An isoleucine in a loop of the target, a YopX domain-containing protein from Pseudomonas, offers an antibody both a hydrophobic side chain to lean on and a stretch of backbone to pair with.

Target sequence: MKNQDKTIRKLATQRVASIFNTPIDTFNESSVFGRDLKATRPPGLFRKNEYDVIEGDILDVCTREKYKSIIAGKLTIYTVGDYCNHMIEYYKANPKDVVKTLKADSLDPDLG

Starting antibody Fv: VH: EVQLVESGGGLIQPGGSLRLSCVVSGFTYERSKSSWIRQAPGKGLEWVSVIELVFPPIYADSVKGRFTISRDSSQNTLYLQMNSLRAEDTAVYYCARNNYPFDAWGQGTLVTVSS VL: DIQMTQSPSPLSASVGDRVTITCQASQDIGIFVNWYQQKPGKAPKLLIHDASTLEAGVPSRFSGSGSGTDFTFTISSLQPEDIATYYCQQDLEYPYTFGGGTKVEIK

Modelled complex:
Amino acid sequence: MKNQDKTIRKLATQRVASIFNTPIDTFNESSVFGRDLKATRPPGLFRKNEYDVIEGDILDVCTREKYKSIIAGKLTIYTVGDYCNHMIEYYKANPKDVVKTLKADSLDPDLG
Amino acid sequence: EVQLVESGGGLIQPGGSLRLSCVVSGFTYERSKSSWIRQAPGKGLEWVSVIELVFPPIYADSVKGRFTISRDSSQNTLYLQMNSLRAEDTAVYYCARNNYPFDAWGQGTLVTVSS
Amino acid sequence: DIQMTQSPSPLSASVGDRVTITCQASQDIGIFVNWYQQKPGKAPKLLIHDASTLEAGVPSRFSGSGSGTDFTFTISSLQPEDIATYYCQQDLEYPYTFGGGTKVEIK
Repeated sequence: MKNQDKTIRKLATQRVASIFNTPIDTFNESSVFGRDLKATRPPGLFRKNEYDVIEGDILDVCTREKYKSIIAGKLTIYTVGDYCNHMIEYYKANPKDVVKTLKADSLDPDLG
Repeated sequence: EVQLVESGGGLIQPGGSLRLSCVVSGFTYERSKSSWIRQAPGKGLEWVSVIELVFPPIYADSVKGRFTISRDSSQNTLYLQMNSLRAEDTAVYYCARNNYPFDAWGQGTLVTVSS
Repeated sequence: DIQMTQSPSPLSASVGDRVTITCQASQDIGIFVNWYQQKPGKAPKLLIHDASTLEAGVPSRFSGSGSGTDFTFTISSLQPEDIATYYCQQDLEYPYTFGGGTKVEIK
């Protein structure tokens, strides 16, 4: 695993912990969204829950073609590891979008 | 202004297959969730399935393994592929916008499974 | 799965009567119940979400209340156009589930 991949994986895992408001040691890359990391139900219409934020993160880093492929159901995300691997993959094509999505700023200047 | 229109219902024999379509207009489909809900004649409402954006779809136990929900965002169309149909699948099938409540509904399409 | 038990069913009342429908959840669902009206041959229509919040354009004679496991839906003065079947539904967790329905009829 490259140093860059390790850094992105760490930042992605921290992002997931922040979204679900849970300590990072309560889950791992095999943890399944829905089963192991459960969303809350916010009151009102069109409120985002934790699943909606994860889905937004996935879509916000994609190219237009991959976005359409995901929406058509050709790619699904099950685990925290899938989320991390997605961010590692799309950092190569969209590094600024991944950095913005993961809320990474001056923690690692190699990530931009 | 929000409009959902179902189609593809009809009469089919047990064990057969149908594909339902739901064409959506009046809002962007790209980041909204959609569900199929069904109602057997003279009976109540039963949630059938939801399609997520990036997570796997979720199904009611009564249809799991037989039905598949999907979408084509370029056409703003939701599909329900129904296989191995049974008499108890006879119902009006609605598609609905999943805004936590089901706040917009189509008019439904009738599926009749009978010999 | 969360079961929603709805009563009465059916219900007969006169125009102008106060109508009350109850819905009981099999576990604590907070405020996360919705109420729908379905007229014969039509799709359901959302009237109330989050137990008590009226949808835009819904007449003020409709109201909802409750939290936890016990919920009520009220029509303060029944009108002829209110003849329909009313459903409660929980949206706390999948599978989303509906009550059995209450058919409201005019005497």

Numbering runs sequentially along each chain. All structures and changes in binding described here come from computation, not experiment.

The isoleucine is target Ile77, and heavy-chain CDR-H2 lies between it and the neighbouring helices. CDR-H3 and the light chain meet a second target loop, around Arg41 to Arg47.

## Mutant 1

The first mutant combines heavy-chain Leu53Thr with light-chain Asp50Asn. Leu53 rests against target Glu55 and Leu59, while Asp50 forms a salt bridge with target Arg41. The model finds the mutant far less likely to bind and cannot place it reliably. Lost hydrophobic surface, lost charge or both could be responsible.

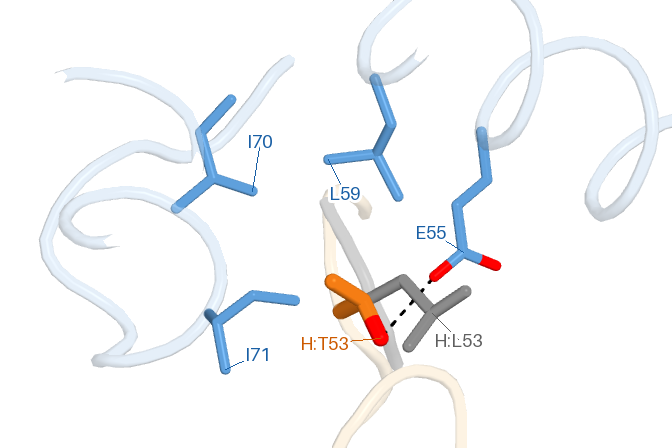
Heavy-chain Leu53Thr near target Glu55, Leu59, Ile70 and Ile71, with the old side chain gray, the new one orange and the target blue. The close-ups each come from a single predicted structure, whose polar contacts are dashed; the text goes by what most predictions agree on, which may be fewer bonds.

## Mutant 2

Heavy-chain Arg31Tyr/Leu53Phe accompanies light-chain His49Ile. Arg31 pairs with target Asp60, Leu53 meets target Glu55 and Leu59, and His49 touches target Leu45. Binding is much less likely, by the model. Phe53 reaches target Ile71, but Tyr31 finds no steady partner and Ile49 only grazes target Arg47, so the losses probably outweigh the gain.

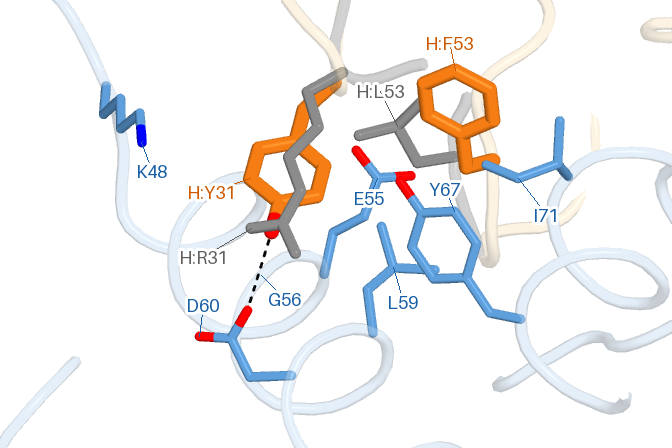
Heavy-chain Leu53Phe and Arg31Tyr, with target residues including Glu55, Leu59, Asp60 and Ile71.

## Mutant 3

Heavy-chain Phe55Arg joins light-chain Asp50Tyr/Asp91Ser. Phe55 nestles among target Phe33, Tyr51, Ile54 and Ile77, and both aspartates pair with target Arg41. By the model, the mutant is about as likely to bind as the starting design, which is retained. The antibody shifts: Arg55 lies against target Phe33, Gly34 and Tyr51, Tyr50 hydrogen-bonds to the backbone of target Leu45, and heavy-chain Lys33 pairs with target Glu55. These contacts may offset the lost salt bridges.

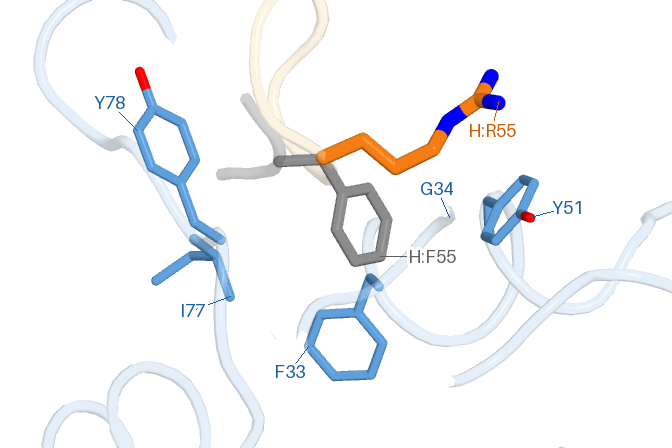
Heavy-chain Phe55Arg near target Phe33, Gly34, Tyr51 and Ile77, with the old binder laid onto the new pose.

## Mutant 4

Heavy-chain Pro56Ile and light-chain Asp91Trp replace a proline beside target Tyr78 and a salt-bridge partner of target Arg41. The model rates this pair far less likely to bind. Ile56 touches target Thr76 and Tyr78, and Trp91 meets target Pro42, but CDR-H3 loses contacts with target Arg41 and Phe46. The bulky tryptophan may crowd that loop, or CDR-H2 may miss the rigidity of proline.

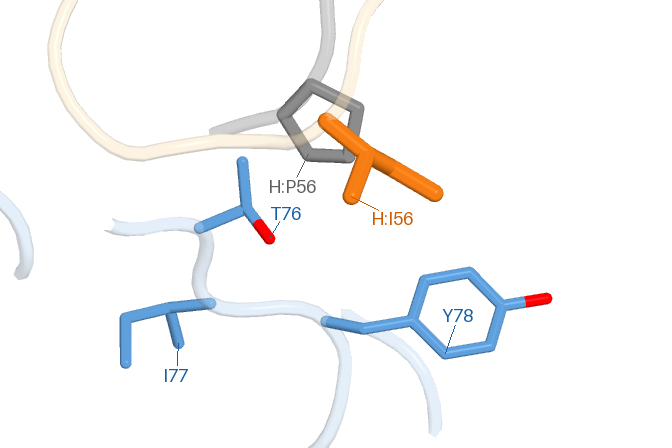
Heavy-chain Pro56Ile beside target Thr76, Ile77 and Tyr78.

## Mutant 5

In heavy-chain Val54Lys/Phe55His/Arg97Asp, the first two mutations alter the residues contacting target Ile77, and the third alters one touching target Phe46. The mutant is much less likely to bind, by the model, and has no dependable docked position. Burying lysine among hydrophobic groups is plausibly costly, though the mutations cannot be judged separately.

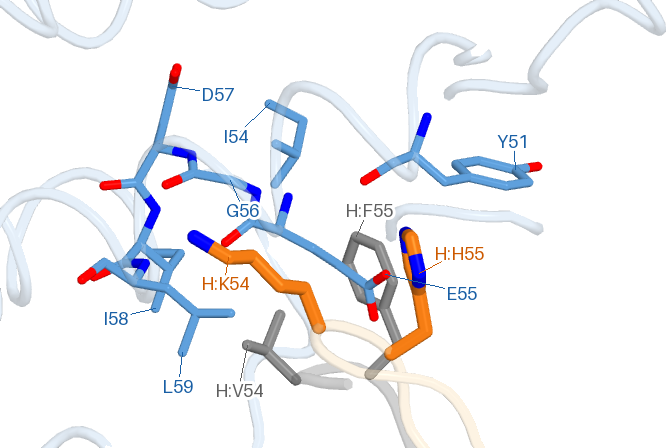
Heavy-chain Val54Lys and Phe55His near target Tyr51, Ile54, Glu55 and Ile58, with the mutant laid onto the earlier design's pose.

## Mutant 6

Heavy-chain Ser32Ala removes a hydroxyl from a CDR-H1 residue with no lasting target contact. By the model, binding becomes far less likely. Ala32 has no partner either, while heavy-chain Arg97 leaves target Phe46 and light-chain Asp50 leaves target Pro43. The contacts do not explain so large an effect; the serine may support the antibody's own loop.

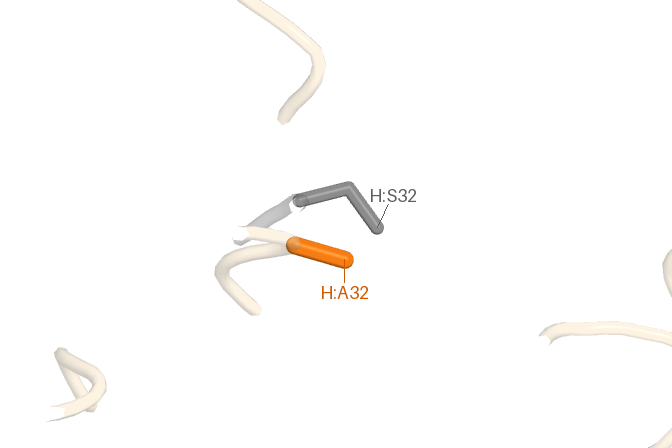
Heavy-chain Ser32Ala, with no target residue close enough to be drawn.

## Mutant 7

Light-chain Leu92Tyr enlarges a residue lying against target Arg41. The model judges this mutant much less likely to bind. Tyr92 merely brushes the arginine, and contacts with target Pro43, Leu45 and Phe46 disappear elsewhere. The larger ring may disturb how the antibody sits on this loop.

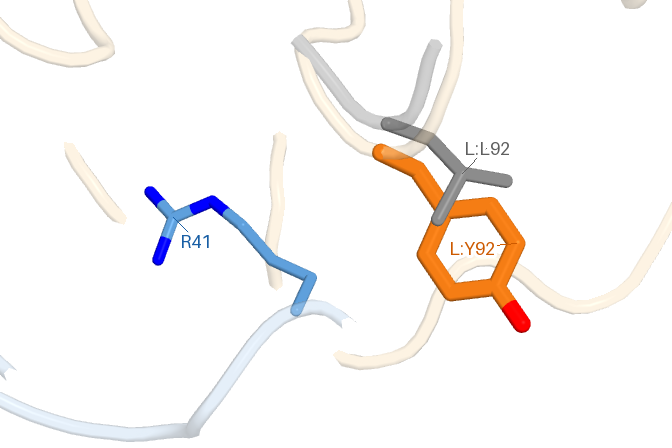
Light-chain Leu92Tyr beside target Arg41.

## Mutant 8

Heavy-chain Phe55Trp is paired with light-chain Asp91Ser. Phe55 occupies the hydrophobic patch around target Phe33 and Tyr51, and Asp91 pairs with target Arg41. This mutant is more likely to bind, by the model, and becomes the best design so far. Trp55 keeps the same neighbours and may cover them more fully. Ser91 gives up the salt bridge, while light-chain Asp50 gains one with target Arg47. Either mutation could account for the improvement.

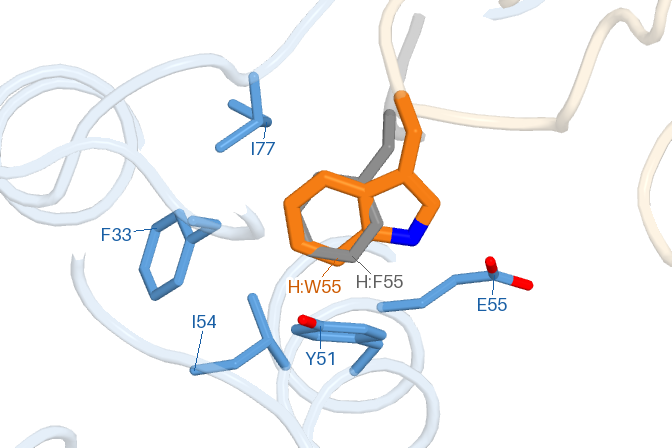
Heavy-chain Phe55Trp among target Phe33, Tyr51, Ile54, Glu55 and Ile77.

## Mutant 9

Heavy-chain Trp55Ile/Pro56Leu replaces the new tryptophan and the proline resting on target Thr76 and Tyr78. Against mutant 8, the model makes binding far less likely. Ile55 reaches target Gly34 but loses target Ile54 and Ile77, and Leu56 meets target Val32 and Tyr78. The antibody moves, breaking the backbone hydrogen bond between heavy-chain Val54 and target Ile77. A smaller anchor and a looser loop may both contribute.

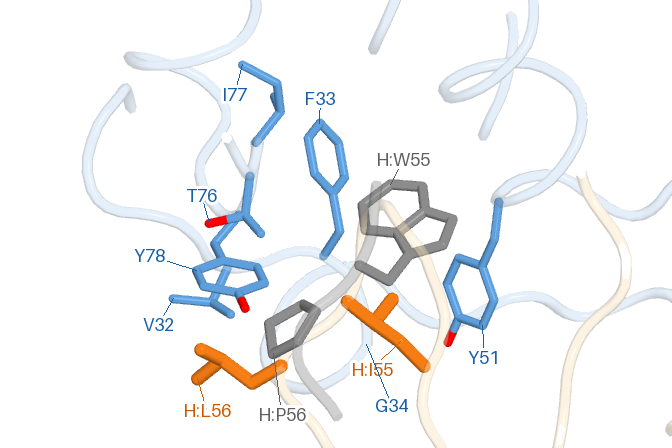
Heavy-chain Trp55Ile and Pro56Leu, with target residues including Phe33, Tyr51, Ile77 and Tyr78.

## Mutant 10

Heavy-chain Val54Leu lengthens a residue that touches target Glu55 and Ile77 and pairs with the Ile77 backbone. It is less likely to bind than mutant 8, by the model. Leu54 keeps the hydrogen bond and reaches target Ile58, Ile70 and Leu75, but no longer rests against Ile77. Shape seems to matter more here than added reach.

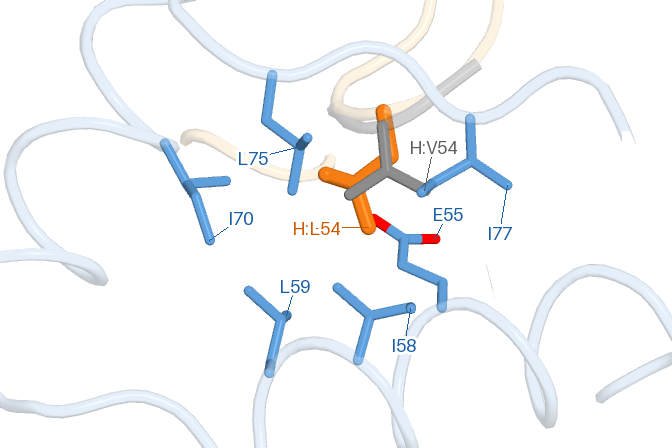
Heavy-chain Val54Leu among target Glu55, Ile58, Ile70, Leu75 and Ile77.

## Mutant 11

Heavy-chain Glu30Gln/Pro56Leu changes residues touching target Tyr67 and target Thr76 and Tyr78, respectively. The model again puts binding as less likely than for mutant 8. Gln30 moves to target Ile71, while Leu56 keeps the proline's neighbours. The contacts give no clear reason, though losing the charge or the proline's stiffness could matter.

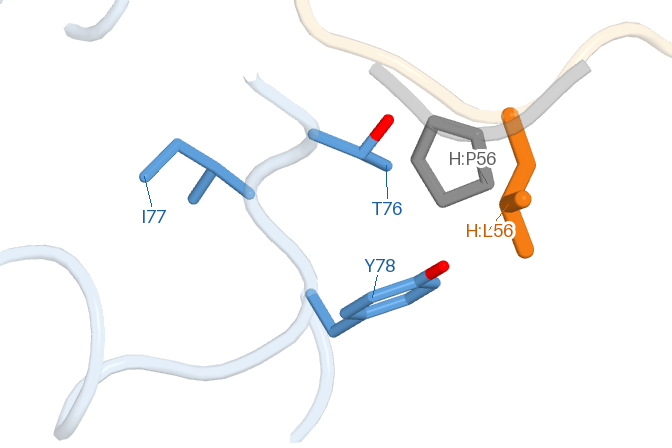
Heavy-chain Pro56Leu beside target Thr76, Ile77 and Tyr78.

## Mutant 12

Heavy-chain Val54Ile adds a carbon to the valine beside target Glu55 and Ile77. By the model, the mutant is more likely to bind, and it replaces mutant 8 as the best design so far. Ile54 keeps these contacts and the backbone bond while adding target Ile58; heavy-chain Arg31 also pairs with target Glu55. Unlike leucine, isoleucine shares valine's branching at the beta carbon, which may preserve the fit while filling more space.

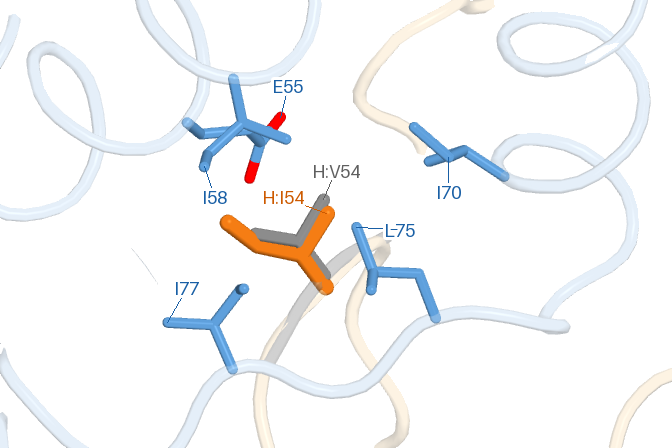
Heavy-chain Val54Ile among target Glu55, Ile58, Ile70, Leu75 and Ile77.

## Mutant 13

Heavy-chain Leu53Glu/Asn99Val comes with light-chain Phe32Val. Leu53 now sits among target Glu55, Leu59, Ile70 and Ile71, Asn99 skims target Leu45, and Phe32 meets target Pro42 and Arg47. The model finds binding far less likely than for mutant 12 and settles on no reliable arrangement. A glutamate in a hydrophobic site beside another acid is a plausible culprit, although the other mutations may contribute.

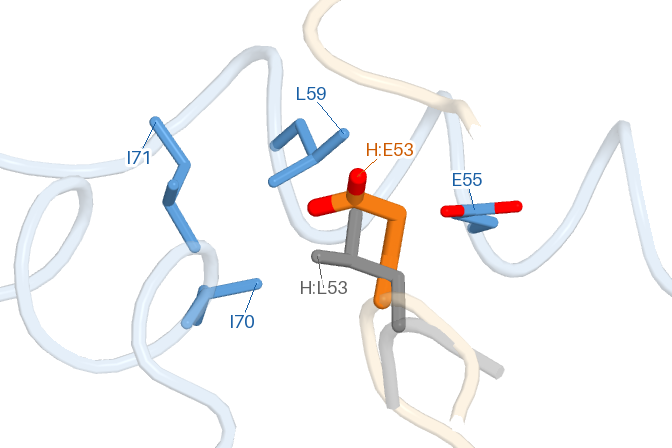
Heavy-chain Leu53Glu near target Glu55, Leu59, Ile70 and Ile71.

## Mutant 14

Heavy-chain Leu53Phe, this time alone, puts a ring where leucine meets target Glu55, Leu59, Ile70 and Ile71. Compared with mutant 12, it is less likely to bind, by the model. Phe53 touches the same residues, so the contacts do not explain the decline. A flat, rigid ring may fit between the helices less well.

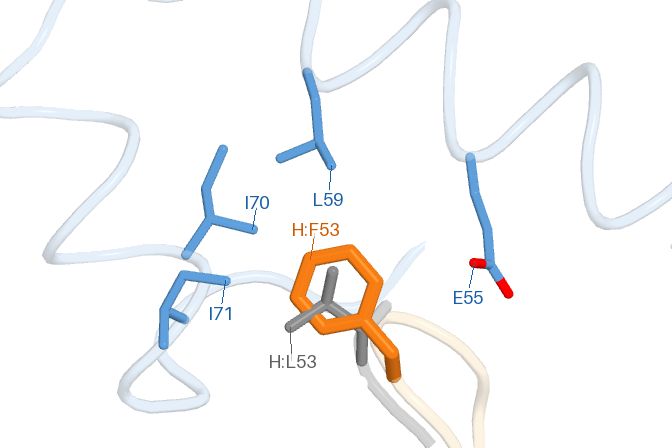
Heavy-chain Leu53Phe among target Glu55, Leu59, Ile70 and Ile71.

## Mutant 15

In heavy-chain Tyr29Phe/Arg31Leu/Ile58Leu, only Arg31 has a steady target partner beforehand, its salt bridge to Glu55. The model rates the mutant more likely to bind than mutant 12, and it is kept. Leu31 lightly touches target Tyr67 and Ile71, while Phe29 and Leu58 make no lasting contact. Heavy-chain Lys33 also loses its salt bridge to target Asp52. The contacts leave the gain unexplained; it may arise within the antibody's loops.

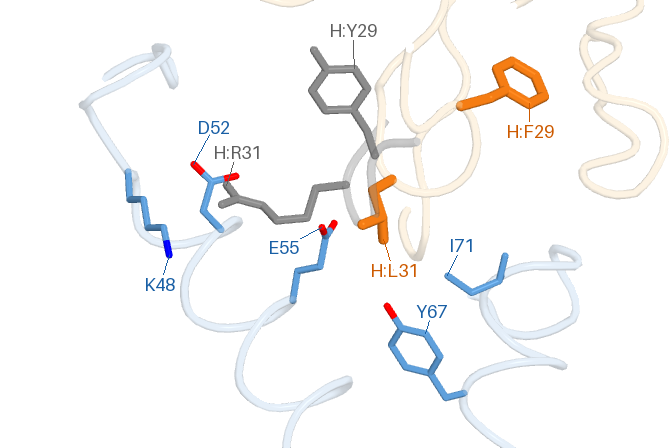
Heavy-chain Arg31Leu and Tyr29Phe, with target residues including Asp52, Glu55, Tyr67 and Ile71.

## What the target wants

Mutant 15 is the best design overall, with a confidently modelled interface, and is far more likely to bind than the starting design, by the model. It carries heavy-chain Tyr29Phe/Arg31Leu/Val54Ile/Phe55Trp/Ile58Leu and light-chain Asp91Ser.

Final design: VH: EVQLVESGGGLIQPGGSLRLSCVVSGFTFELSKSSWIRQAPGKGLEWVSVIELIWPPLYADSVKGRFTISRDSSQNTLYLQMNSLRAEDTAVYYCARNNYPFDAWGQGTLVTVSS VL: DIQMTQSPSPLSASVGDRVTITCQASQDIGIFVNWYQQKPGKAPKLLIHDASTLEAGVPSRFSGSGSGTDFTFTISSLQPEDIATYYCQQSLEYPYTFGGGTKVEIK

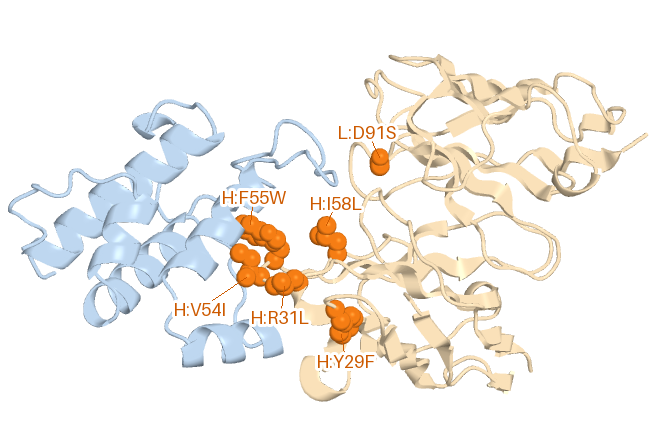
The final complex, with the target pale blue, the binder pale orange and side chains that differ from the start as orange spheres.

The predictions favor a hydrophobic CDR-H2 at the centre of the interface. Heavy-chain position 53 suits leucine, against target Leu59, Ile70 and Ile71. Position 54 suits a beta-branched residue, preferably isoleucine, with its backbone bonded to target Ile77. The best design places tryptophan at 55, against target Phe33 and Tyr51, and proline at 56, beside target Tyr78, although neither was tested alone.

At the other target loop, the favored design sets heavy-chain Tyr100 against Gly44 and Leu45, light-chain Phe32 against Pro42, and light-chain Asp50 in a salt bridge with Arg47. The starting salt bridges to target Arg41, Asp52 and Asp60 appear dispensable.

The predictions argue against phenylalanine at heavy-chain 53, leucine at heavy-chain 54, alanine at heavy-chain 32 and tyrosine at light-chain 92. Polar or charged residues at heavy-chain 53 and 54, and replacements for heavy-chain Pro56, are also best avoided, though that evidence comes only from combined mutations.